The target is the BsuPI domain-containing intracellular proteinase inhibitor protein, and the binder is a nanobody of 125 residues.

Target sequence: MALEGTLDATVSTDGIDDSVTFEFTVTNTDSSAAELQFPDAAKAEFVVEDEGREVWRFSDGRMFAQVVSSERLAPDESATYEAEWSDPQPGEFTVAAELRAREMTCEARMSVTVPE

Starting design: QVQLVESGGGLVQAGGSLRLSCAASGSIFRFGAMGWYRQAPGKQRELVAAITSRGRTNYADSVKGRFTISRGNAKNTVYLQMNSLSVEDTAVYYCAAAALAYLGGGFDEGDYDYWGQGTQVTVSS

Structure prediction before any mutation:
């Protein structure tokens, strides 16, 4: 049973609504279907760190619907979760994304640079 | 406290058009998805249209080609342009927003964390 995670980031610095958009893709690389069970709408988490110090967390200050759900991923099928870090500080950071499913884990990390 | 505020509802003759607007107040973050749901008397609330922060859209089959969802320039603002309206479009229209966009789906009612109070649209024949 294997879930593979990839993480991509798009930096937008238009000077008005600067942001970084993260896309976390979870792929079922196993030969059998995976059943992802979620206790609420916070299906993925994103954390930005500066040299190991957490500077932003997606779930902070947000509400999530308290609805249990599930999603089936056939072999080679993917699910993609998208989150935005609004008004980011300039610098070089590490971003970690984590699937918040019951009894199944999937993580991905990447570096991101936010220009001045 | 985040609140979604709808506007633009009202009475319109069949064949006419309306444009609904929704904006978030009190929010300092961008929602991953925003959309419109509607509920007619005696019916279950149903998806009309949704749009993600990256611009991906989904429409109910009953409104495809007639309705267009779009994002506004202001953060957390969406519009629903409703053309060729019929009496079957009469309903309360609710704005909804999800903190996390879910590109493999993300149009299930249970994925939406914030809901507006609704605006009435009445189409007369």
């Amino acid at each position: 049973m294997a879930l593979e995670g990839t993480l991509d980031a798009t930096v937008s610095t238009d000077g008005i609504d600067d942001s970084v958009t993260f896309e976390f893709t979870v792929t079922n690389t196993d030969s059998s279907a995976a059943e992802l069970q979620f206790p609420d709408a916070a299906k993925a988490e994103f954390v930005v760190e500066d040299e190991g110090r957490e500077v932003w967390r997606f779930s902070d200050g947000r509400m999530f619907a308290q609805v249990v759900s599930s999603e089936r991923l056939a072999p080679d099928e993917s699910a993609t979760y998208e989150a935005e870090w609004s008004d980011p500080q300039p610098g070089e950071f590490t971003v970690a994304a984590e699937l918040r499913a019951r009894e199944m884990t999937c993580e991905a990390r990447m570096s991101v640079t936010v220009p001045e | 406290q985040v609140q979604l505020v709808e506007s633009g509802g009202g009475l319109v003759q069949a064949g006419g058009s309306l444009r609904l607007s929704c904006a978030a107040s009190g929010s300092i973050f961008r929602f991953g998805a925003m959309g419109w749901y509607r509920q007619a008397p005696g019916k279950q609330r149903e998806l009309v249209a949704a749009i993600t922060s990256r611009g991906r859209t989904n429409y109910a089959d009953s409104v495809k080609g007639r309705f267009t969802i779009s994002r506004g320039n202001a953060k957390n603002t969406v519009y629903l342009q409703m053309n060729s309206l019929s009496v079957e479009d009469t309903a309360v229209y609710y704005c909804a927003a999800a903190a996390l966009a879910y590109l493999g789906g993300g149009f299930d009612e249970g994925d939406y964390d914030y809901w507006g109070q609704g605006t009435q649209v009445t189409v007369s024949s």

The nanobody's CDR3 lies along a target strand, pairing backbone to backbone with Thr80 and Glu82, and also covers the target loop from Arg62 to Ala65. CDR1 and CDR2 bring arginines up to target Glu84 and Glu23. Numbering is sequential along each chain and follows no antibody scheme.

All structures and changes in binding here are computed, not measured. Each step mutates the template, meaning the best binder design so far.

## Step 1: positions 54 and 103

The mutations are arginine 54 to glutamine and leucine 103 to proline. Arg54 forms a salt bridge with target Glu23, and Leu103 shares a backbone hydrogen bond with target Thr80. Predicted affinity: a large decline from the template.

The variant cannot be placed reliably. Glutamine lacks the charge and proline the backbone NH, so either could be responsible.

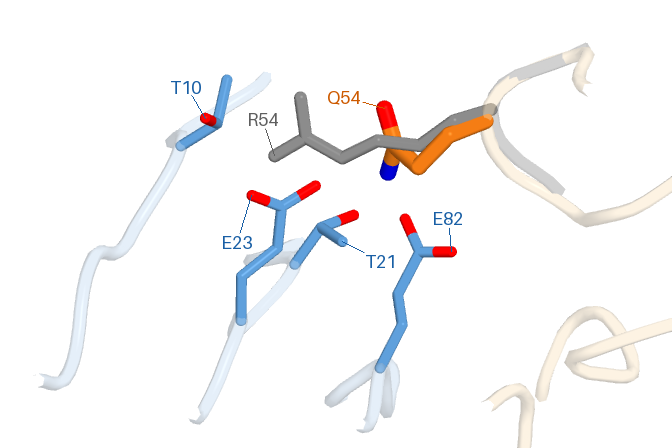
Arginine 54 to glutamine, overlaid on the template's pose, with the old side chain gray, the new one orange, and target Thr10, Thr21, Glu23 and Glu82 blue. The close-ups each come from a single predicted structure, whose polar contacts are dashed; the discussion ignores those that don't recur across predictions.

## Step 2: position 113

Aspartate 113 changes to tyrosine in CDR3. Asp113 rests against target Met63 and Phe64 and hydrogen bonds to the backbone of Ala65. The computed verdict is an improved binder, which becomes the template.

Tyr113 gives up the hydrogen bond and lies against all three residues, while binder Leu100 loses contact with target Ala44. This hydrophobic stretch of loop probably suits a ring better than a carboxylate.

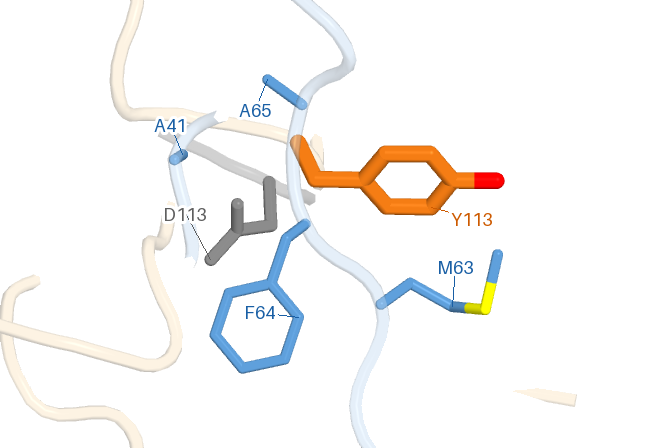
Aspartate 113 to tyrosine, beside target Met63, Phe64 and Ala65.

## Step 3: positions 29 and 114

This step combines phenylalanine 29 to tyrosine with tyrosine 114 to methionine. Phe29, in CDR1, leans on target Arg62, and Tyr114, in CDR3, touches target Met63 and hydrogen bonds to its backbone. The variant is predicted to bind far worse than the template.

No dependable pose emerges. Both mutations may disturb the hold on the same target loop, but their effects are not separated.

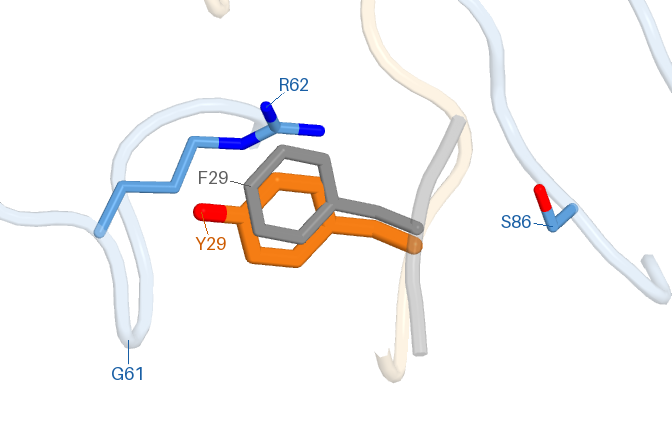
Phenylalanine 29 to tyrosine, near target Gly61, Arg62 and Ser86.

## Step 4: positions 32 and 110

Glycine 32 goes to asparagine in CDR1, and glycine 110 to glutamate in CDR3. Gly32 has no stable target contact, while Gly110 grazes target Ala41, Ala65 and Val67. Expected affinity: a steep drop from the template.

The placement is too uncertain to read contacts from. Crowding, lost backbone freedom and extra negative charge near an acidic target are all possible causes.

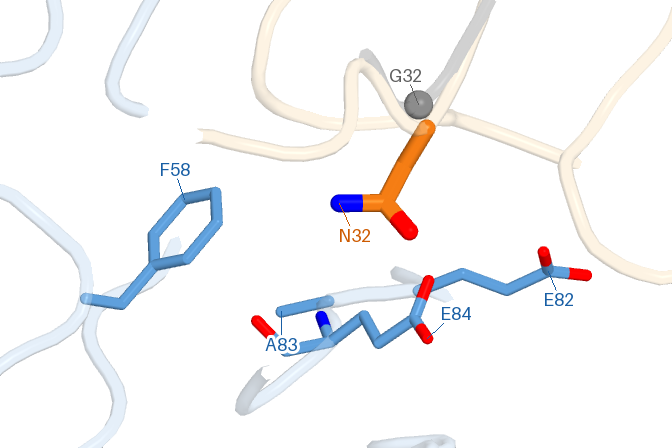
Glycine 32 to asparagine, with target Phe58, Glu82, Ala83 and Glu84.

## Step 5: position 100

The mutation is leucine 100 to phenylalanine, in CDR3. Leu100 nestles among target Lys43, Phe58 and Tyr81. The modelled verdict is a severely impaired binder.

Phe100 reaches target Ala42, Ala44, Phe46 and Phe64 as well as Phe58 and Tyr81. Wider contact does not ensure a better fit, and the ring is probably too bulky for this pocket.

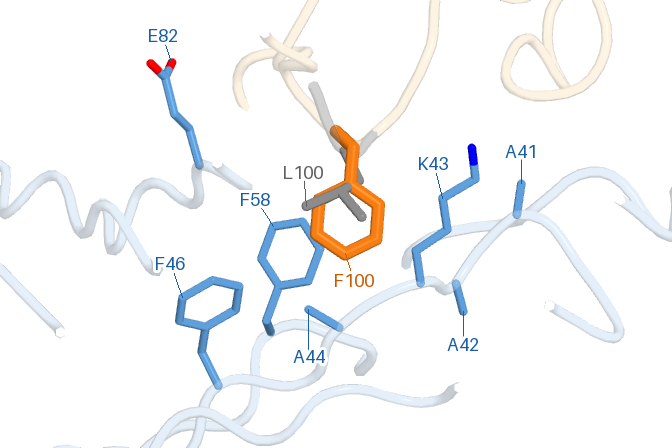
Leucine 100 to phenylalanine, among target Ala42, Lys43, Ala44, Phe46 and Phe58.

## Step 6: position 110

Glycine 110, which skims target Ala41, Ala65 and Val67, changes to tyrosine. The variant is expected to be a much worse binder than the template.

Tyr110 settles against target Val67. Binder Leu100 regains target Ala44, and binder Arg54 loses a salt bridge that it makes to target Glu82 in the template. These contacts do not readily explain so large a loss.

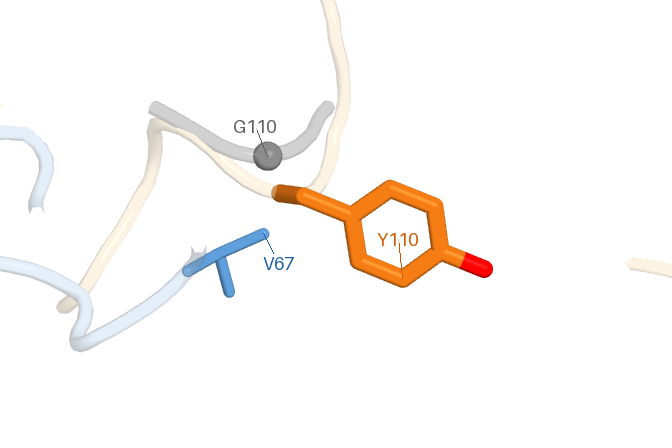
Glycine 110 to tyrosine, next to target Val67.

## Step 7: positions 29 and 113

Phenylalanine 29 to tyrosine is paired with tyrosine 113 to aspartate. Phe29 touches target Arg62, and Tyr113 covers target Met63, Phe64 and Ala65. Predicted affinity: a decline from the template.

Tyr29 keeps the Arg62 contact, Asp113 resumes its original interactions, and binder Ala99 trades target Arg62 for Phe58. Undoing step 2 plausibly explains the decline, though a share for Tyr29 cannot be excluded.

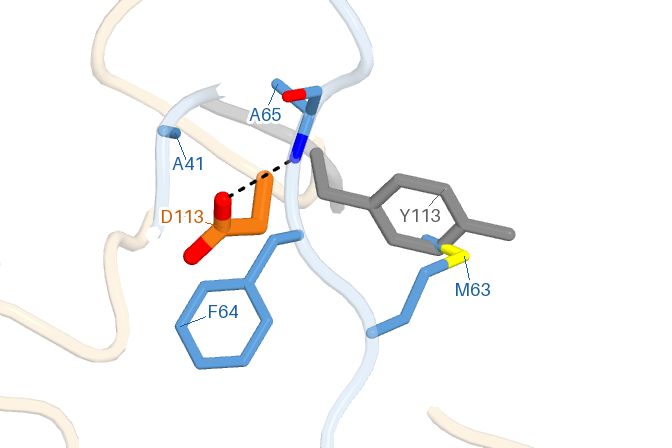
Tyrosine 113 to aspartate, beside target Met63, Phe64 and Ala65.

## Step 8: position 100

Leucine 100, in its pocket by target Lys43, Phe58 and Tyr81, goes to glutamine. The computed verdict is a roughly equivalent binder, and the template keeps leucine.

Gln100 still touches target Phe58 and hydrogen bonds to the backbones of Lys43 and Ala44. These bonds may offset the lost packing, which suggests that the pocket accepts polarity more easily than bulk.

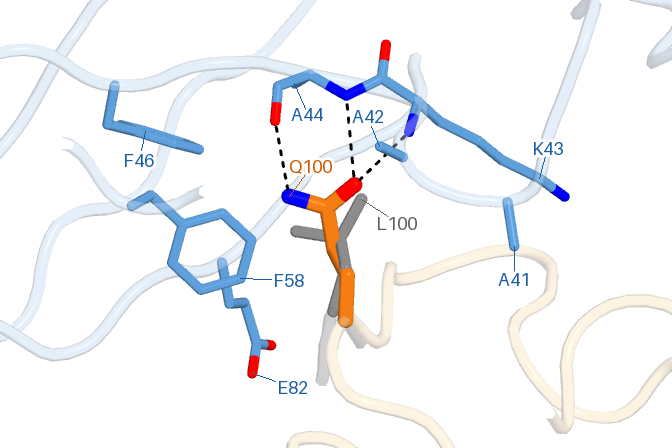
Leucine 100 to glutamine, among target Lys43, Ala44 and Phe58.

## Step 9: position 99

The mutation is alanine 99 to isoleucine. Ala99, in CDR3, sits against target Arg62 and Phe64. The variant is predicted to bind far more weakly than the template.

It finds no trustworthy pose. The space that holds a methyl group is probably too tight for a larger, branched side chain.

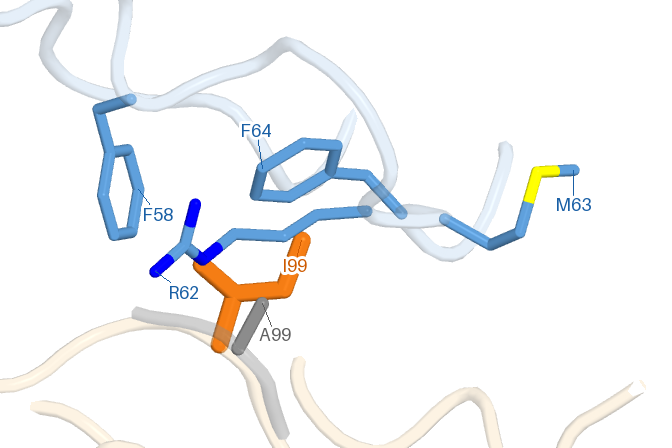
Alanine 99 to isoleucine, overlaid on the template's pose, with target Phe58, Arg62, Met63 and Phe64.

## Step 10: position 112

Tyrosine 112 changes to phenylalanine in CDR3. Tyr112 only brushes target Ala65. Modelled affinity: no real departure from the template, which stays as it is.

Phe112 makes the same faint contact, so the hydroxyl appears to add little at the interface.

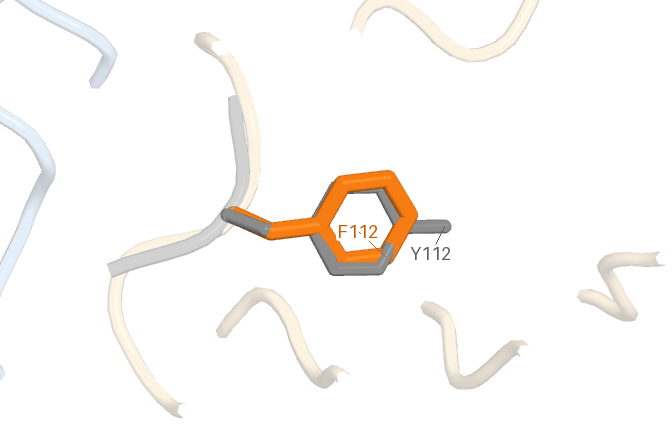
Tyrosine 112 to phenylalanine, with no target residue near enough to draw.

## Step 11: positions 32 and 54

Glycine 32 to asparagine comes with arginine 54 to asparagine. Gly32 has no lasting partner, whereas Arg54 forms salt bridges with target Glu23 and Glu82. The predicted verdict is a greatly impaired binder.

The complex has no well-defined arrangement. Each position is also mutated in an earlier pair that fares badly, but neither is tested alone, so lost charge and lost glycine both remain candidates.

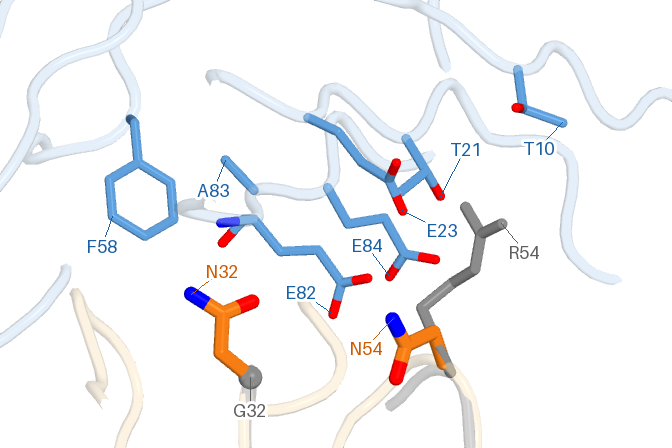
Arginine 54 to asparagine and glycine 32 to asparagine, overlaid on the template's pose, with target Glu23, Phe58, Glu82 and Glu84.

## Step 12: positions 53 and 110

The mutations are serine 53 to leucine, in CDR2, and glycine 110 to arginine. In the template, Ser53 has only marginal contact with target Glu82, as does Gly110 with target Ala41, Ala65 and Val67. The variant is predicted to bind better, and both mutations enter the template.

Leu53 lies across target Thr21, Ala83 and Glu84, its backbone hydrogen bonding to Glu82, and Arg110 meets target Val67. Binder Arg30 and Thr52 gain hydrogen bonds to target Glu84 and Glu82 respectively, and binder Arg54 swaps its bridge with target Glu82 for one with Asp8. Leucine may seat CDR2 more snugly, and arginine may suit the target's negative charge, but neither can be credited alone.

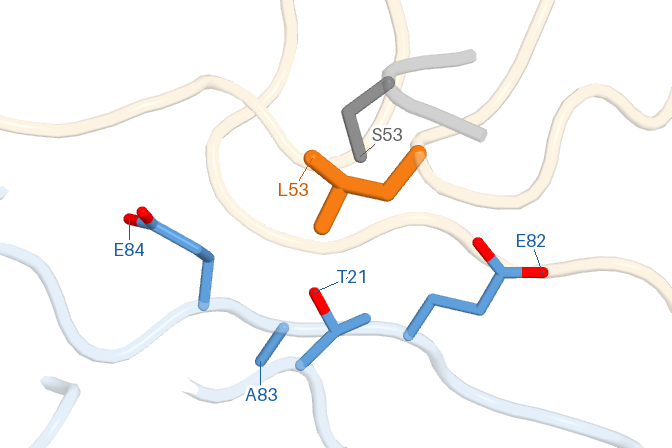
Serine 53 to leucine, with target Thr21, Glu82, Ala83 and Glu84.

## Step 13: position 103

Leucine 103 goes to phenylalanine. Leu103 both rests on target Thr80 and pairs with its backbone. Computed affinity: a decline from the new template.

Phe103 preserves the backbone bond but loses the packing, and binder Tyr102 comes away from target Lys43. The flat ring seems to fit this strand less well than leucine.

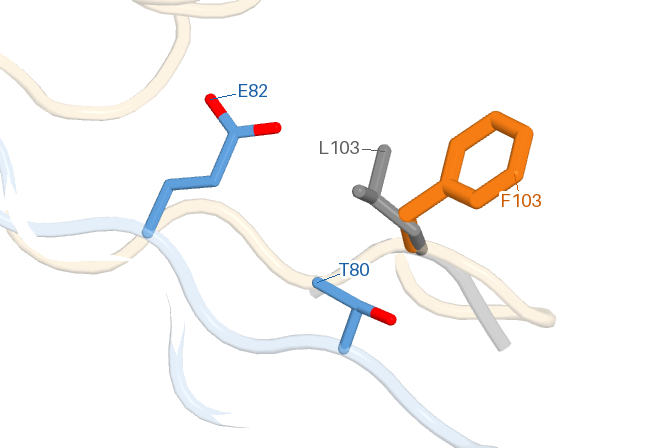
Leucine 103 to phenylalanine, near target Thr80 and Glu82.

## Step 14: positions 29 and 56

This step makes phenylalanine 29 to lysine and arginine 56 to serine. Phe29 lies on target Arg62, and Arg56, in CDR2, forms salt bridges with target Glu23 and Glu82. The modelled verdict is a heavily impaired binder.

Lys29 pairs with target Asp17 and Asp87, leaving Arg62 to binder Ile28. Ser56 holds no consistent contact, and binder Arg30 loses its backbone bond to target Glu84. The new salt bridges apparently cannot make up for what the two mutations remove.

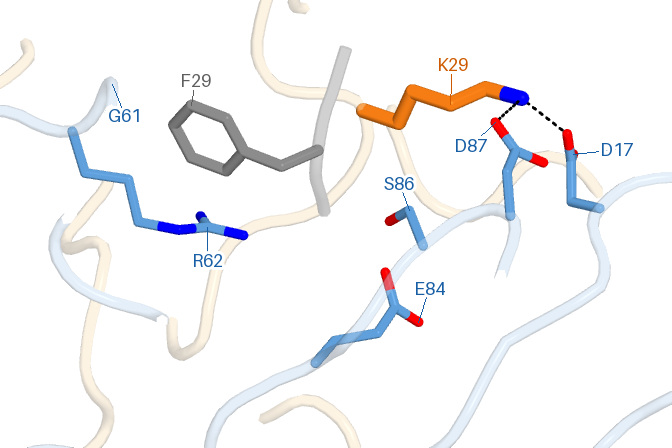
Phenylalanine 29 to lysine, with target Asp17, Arg62 and Asp87.

## Step 15: positions 52 and 105

Threonine 52 changes to histidine in CDR2, and glycine 105 to tyrosine in CDR3. Thr52 touches and hydrogen bonds to target Glu82, while Gly105 just reaches target Glu71. Expected affinity: far below the template.

His52 hardly meets Glu82, and Tyr105 hydrogen bonds to target Glu77. Binder Arg30 and Arg54 lose their backbone bonds to target Glu84 and Glu82. A looser hold on that strand is a likely cause, to which either mutation may contribute.

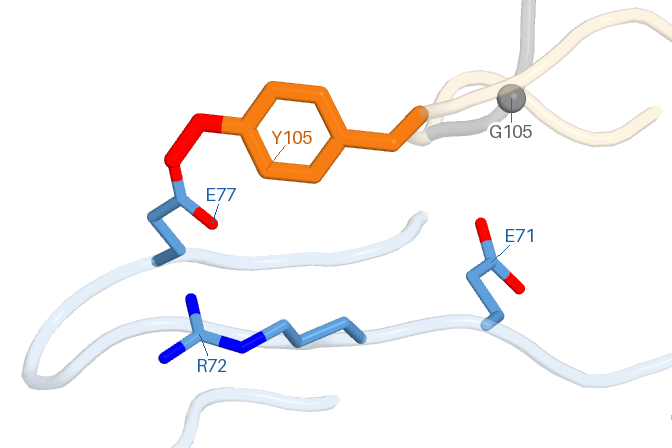
Glycine 105 to tyrosine, near target Glu71, Arg72 and Glu77.

## Step 16: position 52

Threonine 52, hydrogen bonded to target Glu82, goes to tyrosine. The variant is predicted to be a worse binder than the template.

Tyr52 scarcely contacts Glu82. Binder Leu53 now leans on that glutamate but loses its backbone bond to it, and binder Arg30 loses its own to target Glu84. The resemblance to His52 suggests that a ring cannot stand in for the compact threonine.

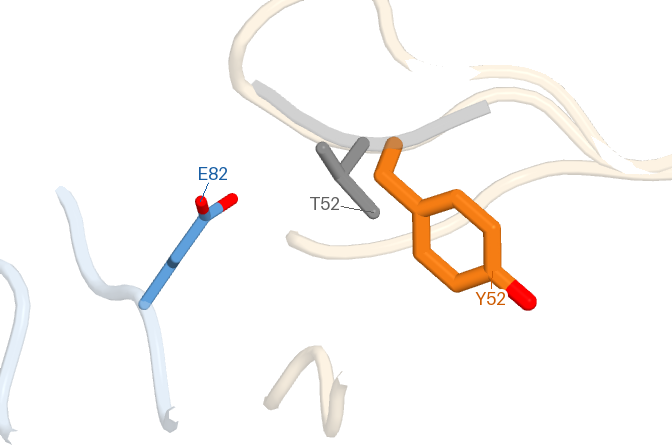
Threonine 52 to tyrosine, beside target Glu82.

## Step 17: positions 54 and 113

The mutations are arginine 54 to asparagine and tyrosine 113 to phenylalanine. Arg54 bridges to target Asp8 and Glu23 and hydrogen bonds to Thr10 and Glu82, while Tyr113 covers target Met63, Phe64 and Ala65. The computed verdict is a much poorer binder.

Phe113 keeps the same partners. Asn54 hydrogen bonds to Glu23 and Glu82 but has no salt bridges. Lost charge is the likelier cause, although the two mutations are not tested apart.

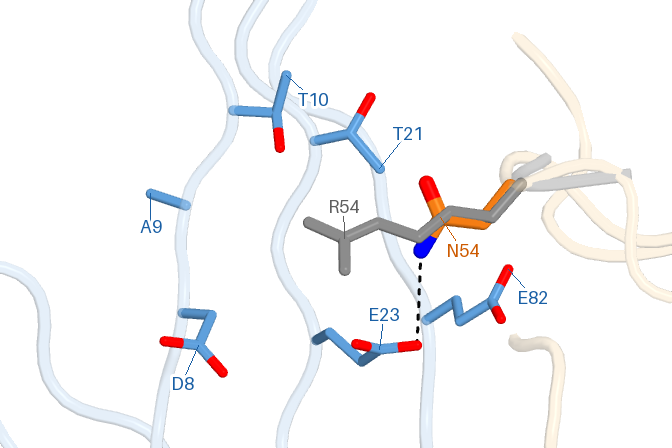
Arginine 54 to asparagine, with target Asp8, Thr10, Glu23 and Glu82.

## The final template

The best design comes from step 12 and carries serine 53 to leucine, glycine 110 to arginine and aspartate 113 to tyrosine. It is predicted to bind far better than the start, with a confidently modelled interface.

Final design: QVQLVESGGGLVQAGGSLRLSCAASGSIFRFGAMGWYRQAPGKQRELVAAITLRGRTNYADSVKGRFTISRGNAKNTVYLQMNSLSVEDTAVYYCAAAALAYLGGGFDERDYYYWGQGTQVTVSS

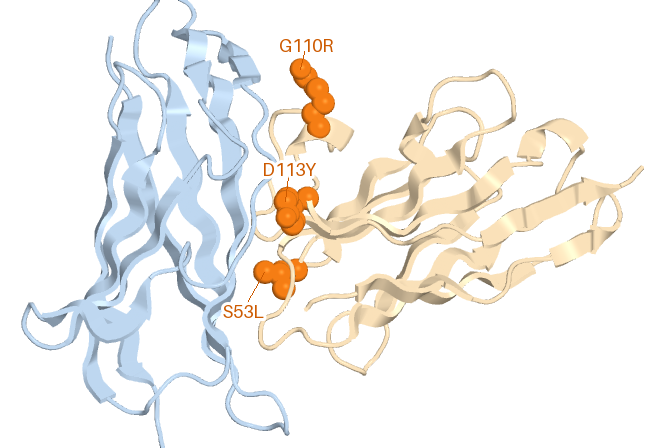
The final complex, with the target pale blue, the binder pale orange, and side chains that differ from the start as orange spheres.

## What this target wants

The predictions favor positive charge facing the target's acidic residues: binder Arg54 and Arg56 around Asp8, Glu23 and Glu82, and binder Arg30 by Asp17 and Glu84. Nearby, they favor a small hydrogen-bonding threonine at binder position 52. Leucine at 53 and arginine at 110 are supported only as a pair.

In CDR3, binder Ala101 and Leu103 pair with the target strand, Tyr102 engages target Glu71, and Asp111 bridges to target Lys43. Position 100 does best with a medium-sized leucine or glutamine. The target loop from Arg62 to Ala65 is covered by a small Ala99 and aromatic residues at binder positions 29, 113 and 114, with tyrosine preferred over aspartate at 113.

The predictions argue against isoleucine at 99 and against the rings tried at 52, 100, 103 and 110, even where they add contacts. Replacing Gly32, Arg54, Arg56 or Tyr114, or putting proline at 103, also looks risky, though that evidence comes only from paired mutations.